The target was the lasso peptide biosynthesis B2 protein from Acidicapsa: MRDLLLFLEAYARLIGHDLFLSKNGLAALHGAIKRYPLRSRRRQSISIEHMSYLVDLACAFYPKRAMCLQRSAVLVKMLRRHGVPALLVIGAQKLPFRAHAWVEVEGKIINDRLALRETFLVMEVC

The starting binder was a nanobody (VHH), numbered sequentially along its chain: QVQLQESGGGLVQPGGSLRLSCAASGTTIRDRYMGWYRQAPGKERELVASISSDDIKMYAESVEGRFTISRDNVKNTLYLQMNSLKPEDTAMYYCRDYNSRSWGQGTQVTVSS

Computed backbone of the complex, before any changes:
Amino acid sequence: MRDLLLFLEAYARLIGHDLFLSKNGLAALHGAIKRYPLRSRRRQSISIEHMSYLVDLACAFYPKRAMCLQRSAVLVKMLRRHGVPALLVIGAQKLPFRAHAWVEVEGKIINDRLALRETFLVMEVC
Amino acid sequence: QVQLQESGGGLVQPGGSLRLSCAASGTTIRDRYMGWYRQAPGKERELVASISSDDIKMYAESVEGRFTISRDNVKNTLYLQMNSLKPEDTAMYYCRDYNSRSWGQGTQVTVSS
Repeated sequence: MRDLLLFLEAYARLIGHDLFLSKNGLAALHGAIKRYPLRSRRRQSISIEHMSYLVDLACAFYPKRAMCLQRSAVLVKMLRRHGVPALLVIGAQKLPFRAHAWVEVEGKIINDRLALRETFLVMEVC
Repeated sequence: QVQLQESGGGLVQPGGSLRLSCAASGTTIRDRYMGWYRQAPGKERELVASISSDDIKMYAESVEGRFTISRDNVKNTLYLQMNSLKPEDTAMYYCRDYNSRSWGQGTQVTVSS
């Protein structure tokens, strides 16, 4: 039951992310995430790793490809709603040019490869 | 060995202000992920504020707008400025360095008429 509710929340937030971008654009997204509040910790036993997995599962069932920014933004909001101080990190590399987004908690990358800060120049943290 | 010493707690009336300090030794606090936690009697320890390695500050919703976390790299000290204090802010306040997972011994803050 808990996993189903969290999966449905993740899926709804994927939809909300797309709607937000269609109305407000990318620059507004960064501000909105920066202002998204850290709630008091809920009485949840689910691990950060398992929540990241449920977001990835929701992305797998989503009818369009959920890019790294969308996946990471959804995870940050869900973690903050559950009392985890998650940060969205956006980075870029120039050769070849690539932009990437990921989630960090307590200085650790939790939804992607380790050492991303060695590969990407950090452009934004929210 | 990382050691953290909190200070600056005390008794204050509602609406008052206090500034907590956390002096670190055995490491520099520059670019470290650090935070302030509090624990009231009979309650779980809860995050109050954190400051990331990128100086991104995050606050519990209950203290947003009233508390400010900061650090002074020269003095190697983490601060928590607490304004507009309320009786529910009464707790033992702890400093934490996430890298070493170290805690200080705590400093008591009591907000009472």

All structures, and all gains or losses in binding, were computed rather than measured.

The predicted effect of R96Y on binding was detrimental. In the starting design, which served as the first template, Arg96 of CDR3 only grazed target Glu106. The variant could not be placed reliably on the target, but the loss of a positive charge near that glutamate may have mattered.

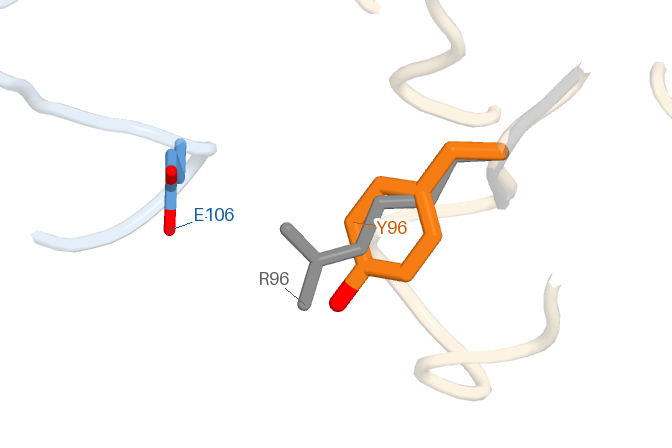
R96Y is overlaid on the template's pose beside target Glu106, with the old side chain gray, the new one orange and the target residue blue. Dashes in these pictures mark polar contacts in a single prediction; the description keeps to bonds found in a majority of the models.

The complex bearing Y33F was predicted to be far looser than that of the template. Tyr33 of CDR1 had rested against target Glu106, and no dependable binding mode emerged with phenylalanine. Since only the hydroxyl was removed, a polar tip probably suited this acidic neighbor.

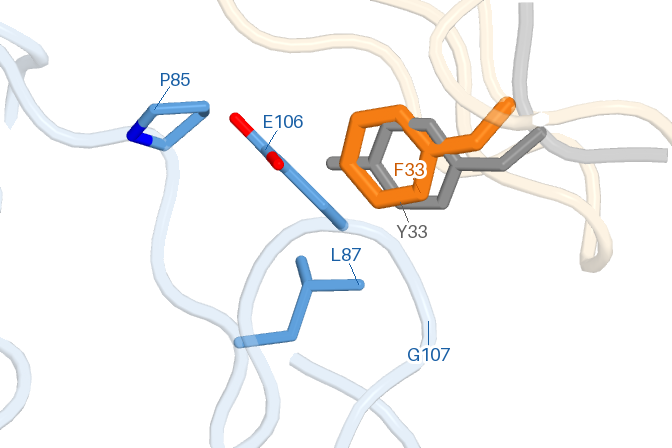
Y33F is shown with target Pro85, Leu87, Glu106 and Gly107.

The D54V variant was predicted to bind much worse. Asp54 of CDR2 had formed a salt bridge with target Arg117 and touched Val125, while lying near the like charge of Glu104. The variant's placement was uncertain, but losing the bridge apparently outweighed any relief from repulsion.

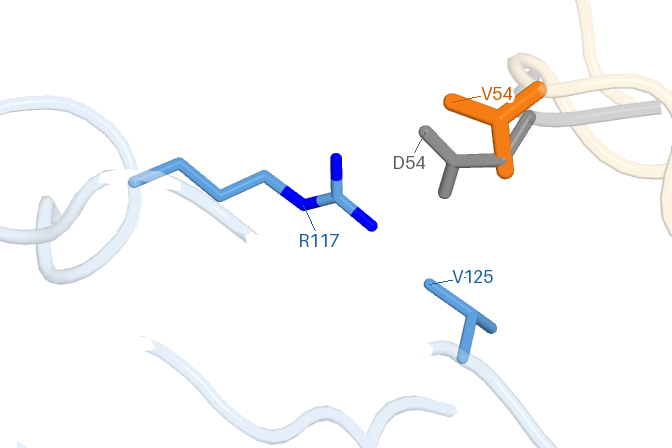
D54V is overlaid on the template's pose with target Arg117 and Val125.

When the binder was modified through M58W, its computed affinity fell. Met58 of CDR2 had nestled among target Leu38, Arg80, Pro85 and Leu87, a largely nonpolar patch. Tryptophan gave no reliable pose, perhaps because its rigid rings were too bulky for the site.

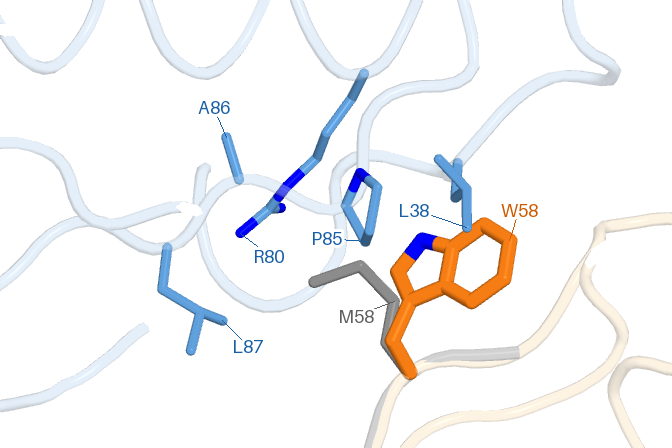
M58W is overlaid on the template's pose among target Leu38, Arg80, Pro85 and Leu87.

Judged against the template, M58F conferred diminished binding in the prediction. Its contacts could not be established, but a second setback with an aromatic ring suggested that hydrophobicity alone did not satisfy the patch around the binder's Met58.

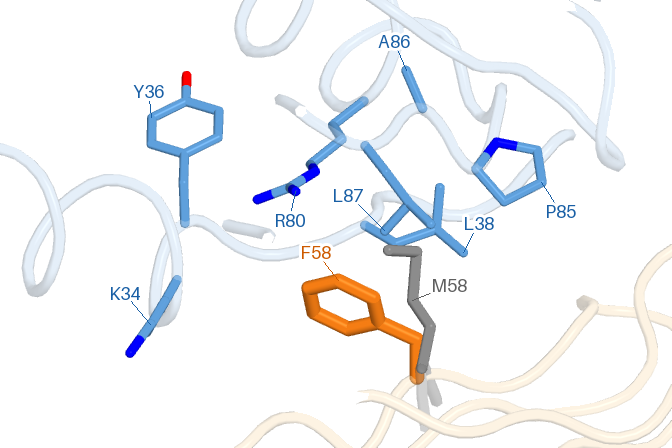
M58F is shown with target residues including Leu38, Arg80, Pro85 and Leu87.

The computed effect of R96T on binding was unfavorable. Threonine, like the much larger tyrosine, left the binder's position unresolved. Both removed the positive charge near target Glu106, hinting at an electrostatic role, although arginine's marginal contact explained little by itself.

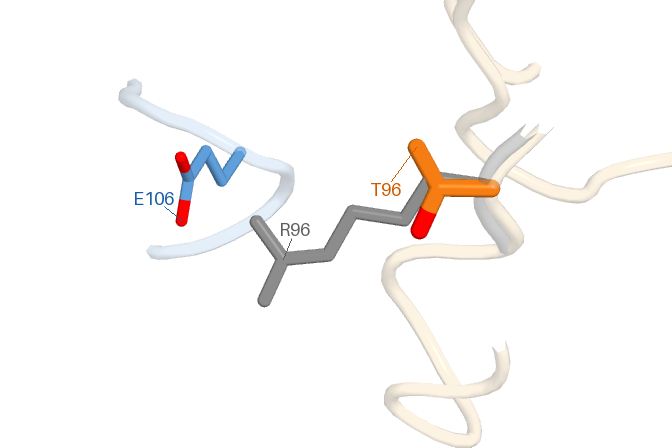
R96T is overlaid on the template's pose beside target Glu106.

With Y33K, the complex was expected to be looser than with the template. Lysine could in principle have paired with target Glu106, but no convincing arrangement was found. Together with the phenylalanine result, this suggested that both the ring and the hydroxyl of the binder's Tyr33 were useful.

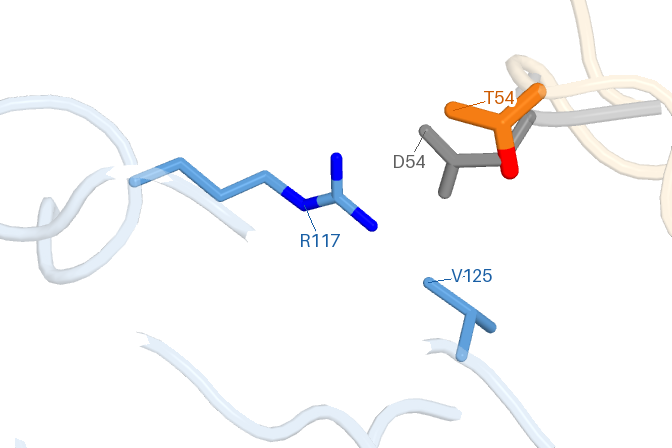
D54T is overlaid on the template's pose with target Arg117 and Val125.

That overlay belongs to the D54T variant, which came before Y33K; the complete account in the correct order follows from the last valid step, R96T.

The complex bearing D54T was predicted to be far looser than the template's. Threonine was polar but uncharged, and its contacts remained undefined. Polarity alone seemingly could not replace the salt bridge to target Arg117. The Y33K variant, tried next on the same template, was predicted to bind worse, as described above.

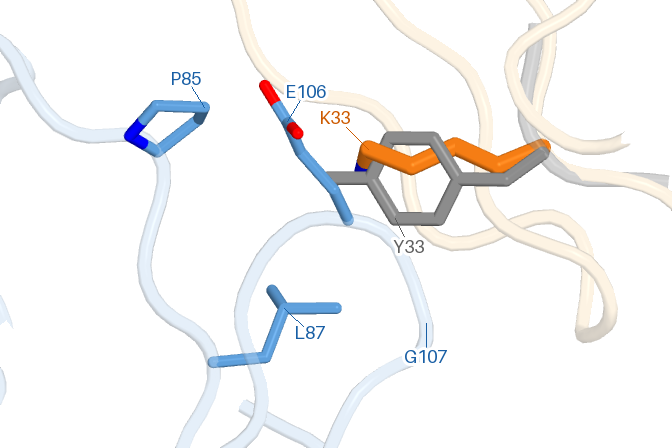
Y33K is overlaid on the template's pose with target Pro85, Leu87, Glu106 and Gly107.

With the replacement M58V, predicted affinity fell. No trustworthy pose resulted, but valine, short and branched near the backbone, may have failed to reach target Leu38 and Pro85 as methionine had.

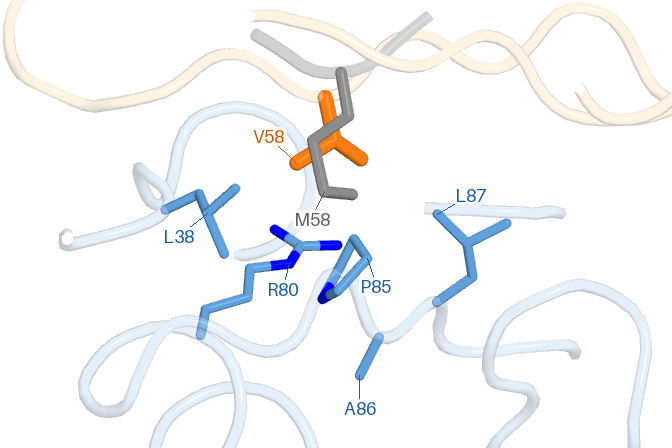
M58V is shown with target Leu38, Arg80, Pro85, Ala86 and Leu87.

Judged against the template, K57P and M58L together conferred improved predicted binding, and both were carried forward. Neither lysine nor proline at CDR2 position 57 touched the target consistently. Leu58 kept methionine's contacts with target Leu38 and Pro85, though not those with Arg80 and Leu87. In the binder's framework, Ala60 came to rest against target Ser40, and Ser62 gained hydrogen bonding to the same residue. Proline may have stiffened the backbone, or leucine may have fitted the patch better, but neither could be credited alone.

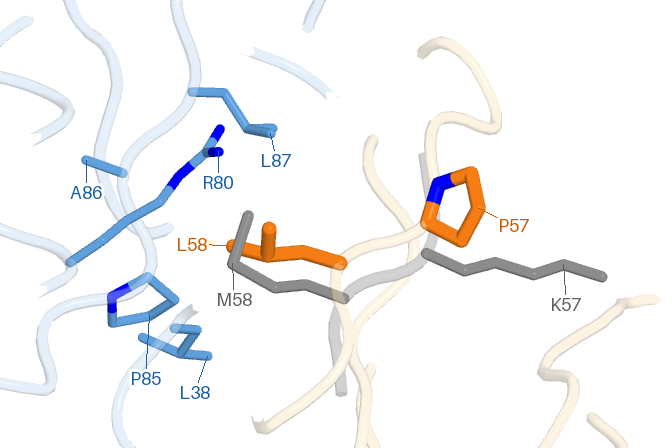
K57P and M58L are shown with target Leu38, Arg80, Pro85, Ala86 and Leu87.

The effect of D54Y on modelled binding was detrimental. Tyrosine lay against target Val89, Glu104, Val122 and Val125 and hydrogen-bonded to Glu104. The binder's Tyr33 gained a hydrogen bond to the backbone of target Pro85, and its Leu47 replaced Leu58 against target Leu38. These additions apparently did not repay the lost salt bridge with target Arg117.

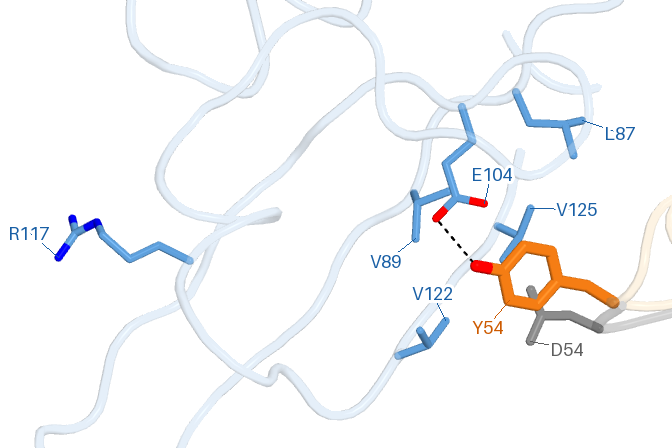
D54Y is shown with target Val89, Glu104, Arg117, Val122 and Val125.

The complex bearing R32H was predicted to be tighter, and this variant became the template. Neither arginine nor histidine at this CDR1 position made persistent contact with the target, so the contacts did not explain the gain.

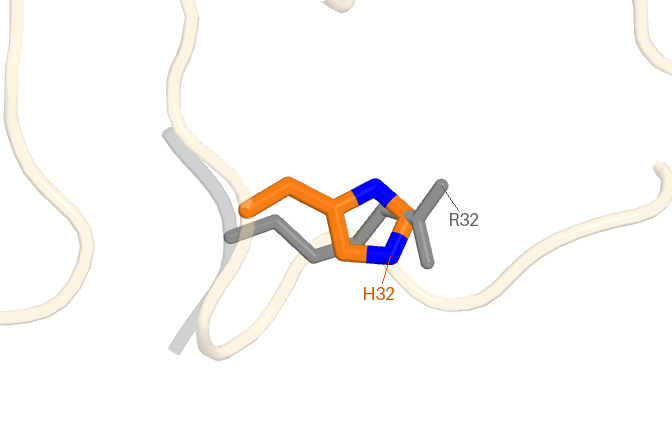
R32H is shown with no target residue near enough to be drawn.

The D54Y variant of this new template was predicted to bind far worse. Tyrosine again hydrogen-bonded to target Glu104 and touched Val122 and Val125, giving up the bridge to Arg117. The binder's Leu47 gained contact with target Leu38, while its Tyr33 lost contact with target Gly107. Charge pairing again seemed more valuable than broader contact.

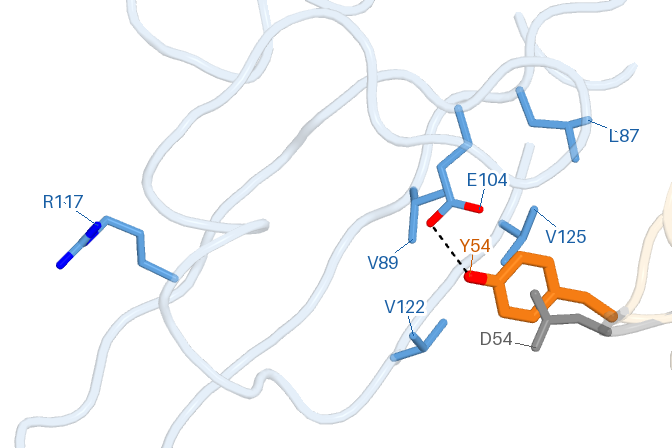
D54Y is shown among target Leu87, Val89, Glu104, Arg117, Val122 and Val125.

When the binder was modified through Y33K and L58Y, its computed affinity fell sharply. Tyr33 had leaned on target Glu106 and Gly107, and Leu58 on target Pro85 and Leu87, whereas the variant had no well-defined placement. The loss could not be apportioned, although lysine at 33 and other aromatic residues at 58 had already fared poorly.

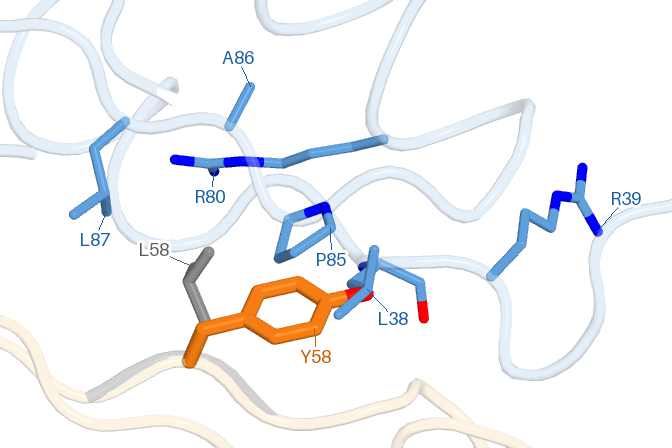
L58Y is overlaid on the template's pose near target Leu38, Arg80, Pro85 and Leu87.

Relative to the template, Y98H conferred improved predicted binding and was retained. Histidine at this CDR3 position lay against target Glu106, just as tyrosine had. Its smaller polar ring, which can take up a positive charge, may have suited the glutamate better, but the unchanged contact left the cause open.

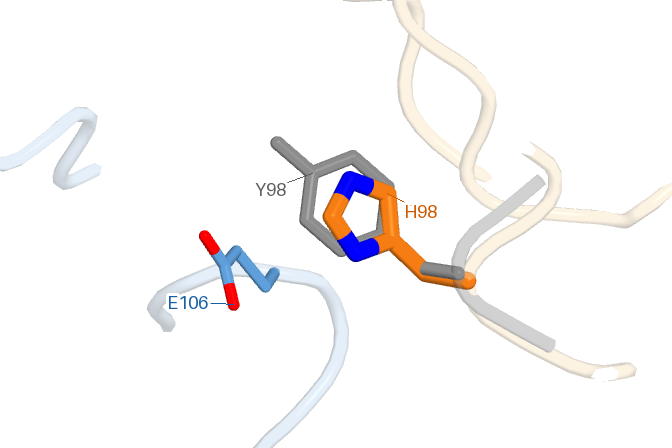
Y98H is shown beside target Glu106.

The predicted effect of S52D on binding was strongly detrimental. Ser52 of CDR2 had only brushed target Leu87, and the variant's orientation was unclear. A carboxylate may have been costly to bury beside that nonpolar side chain.

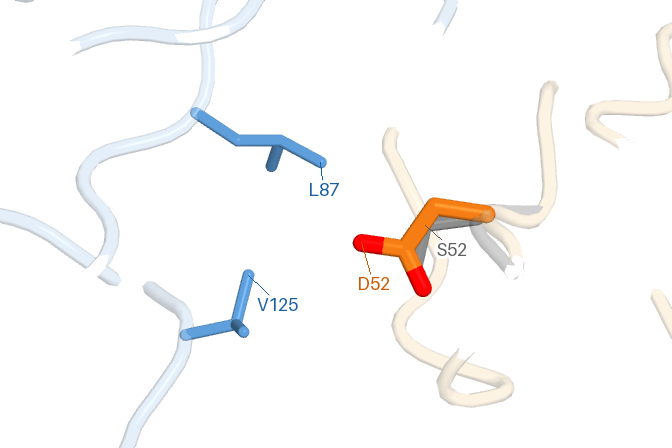
S52D is overlaid on the template's pose with target Leu87 and Val125.

The complex bearing D54Q and L58M was expected to be much looser than the template's. Glutamine removed the charge that paired with target Arg117, while methionine replaced the leucine lying against target Leu38, Pro85 and Leu87. No reliable pose was obtained. Earlier results at position 54 pointed to the lost bridge, but the two effects were not separated.

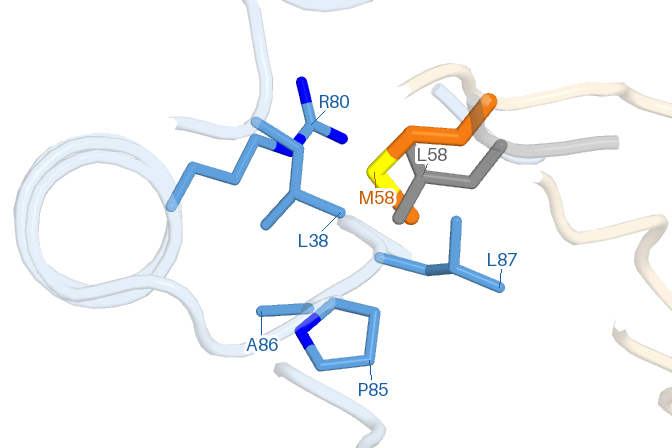
L58M is shown with target Leu38, Arg80, Pro85, Ala86 and Leu87.

The S52M variant was predicted to bind far worse. Methionine might have extended serine's faint contact with target Leu87, yet no credible binding mode emerged. Since charged and nonpolar replacements both failed, this position probably needed a small side chain.

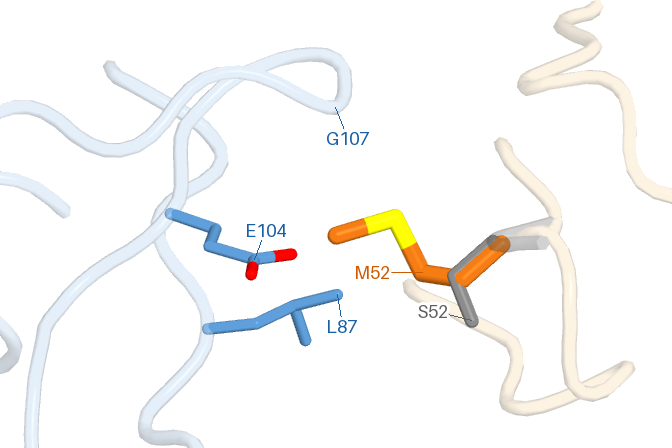
S52M is overlaid on the template's pose with target Leu87, Glu104 and Gly107.

The best design carried R32H, K57P, M58L and Y98H: QVQLQESGGGLVQPGGSLRLSCAASGTTIRDHYMGWYRQAPGKERELVASISSDDIPLYAESVEGRFTISRDNVKNTLYLQMNSLKPEDTAMYYCRDHNSRSWGQGTQVTVSS

It was predicted to bind far better than the starting nanobody, with moderate confidence in the modelled interface.

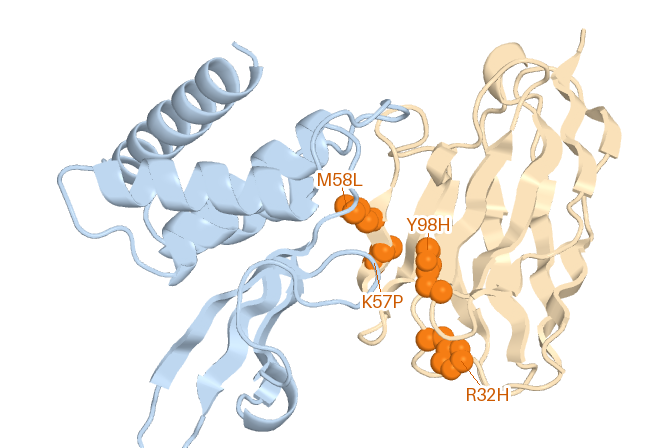
The final complex is shown with the target pale blue, the binder pale orange and the replaced side chains as orange spheres.

Overall, the predictions favored a binder with aspartate at 54 to pair with target Arg117, tyrosine at 33 against target Glu106 and Gly107, and histidine at 98 and arginine at 96 near that same glutamate. At 58 they favored a medium-sized, nonaromatic hydrophobic residue facing target Leu38, Pro85 and Leu87, best represented by leucine alongside Pro57. Histidine at 32 was preferred without any steady contact. The framework also took part, although it was never varied: Glu44 paired with target Arg43, Glu61 formed a backbone hydrogen bond with target Leu38, and Ala60 and Ser62 engaged target Ser40. The predictions disfavored removing the charge at 54 or 96, phenylalanine or lysine at 33, aromatic residues or valine at 58, and larger side chains at 52.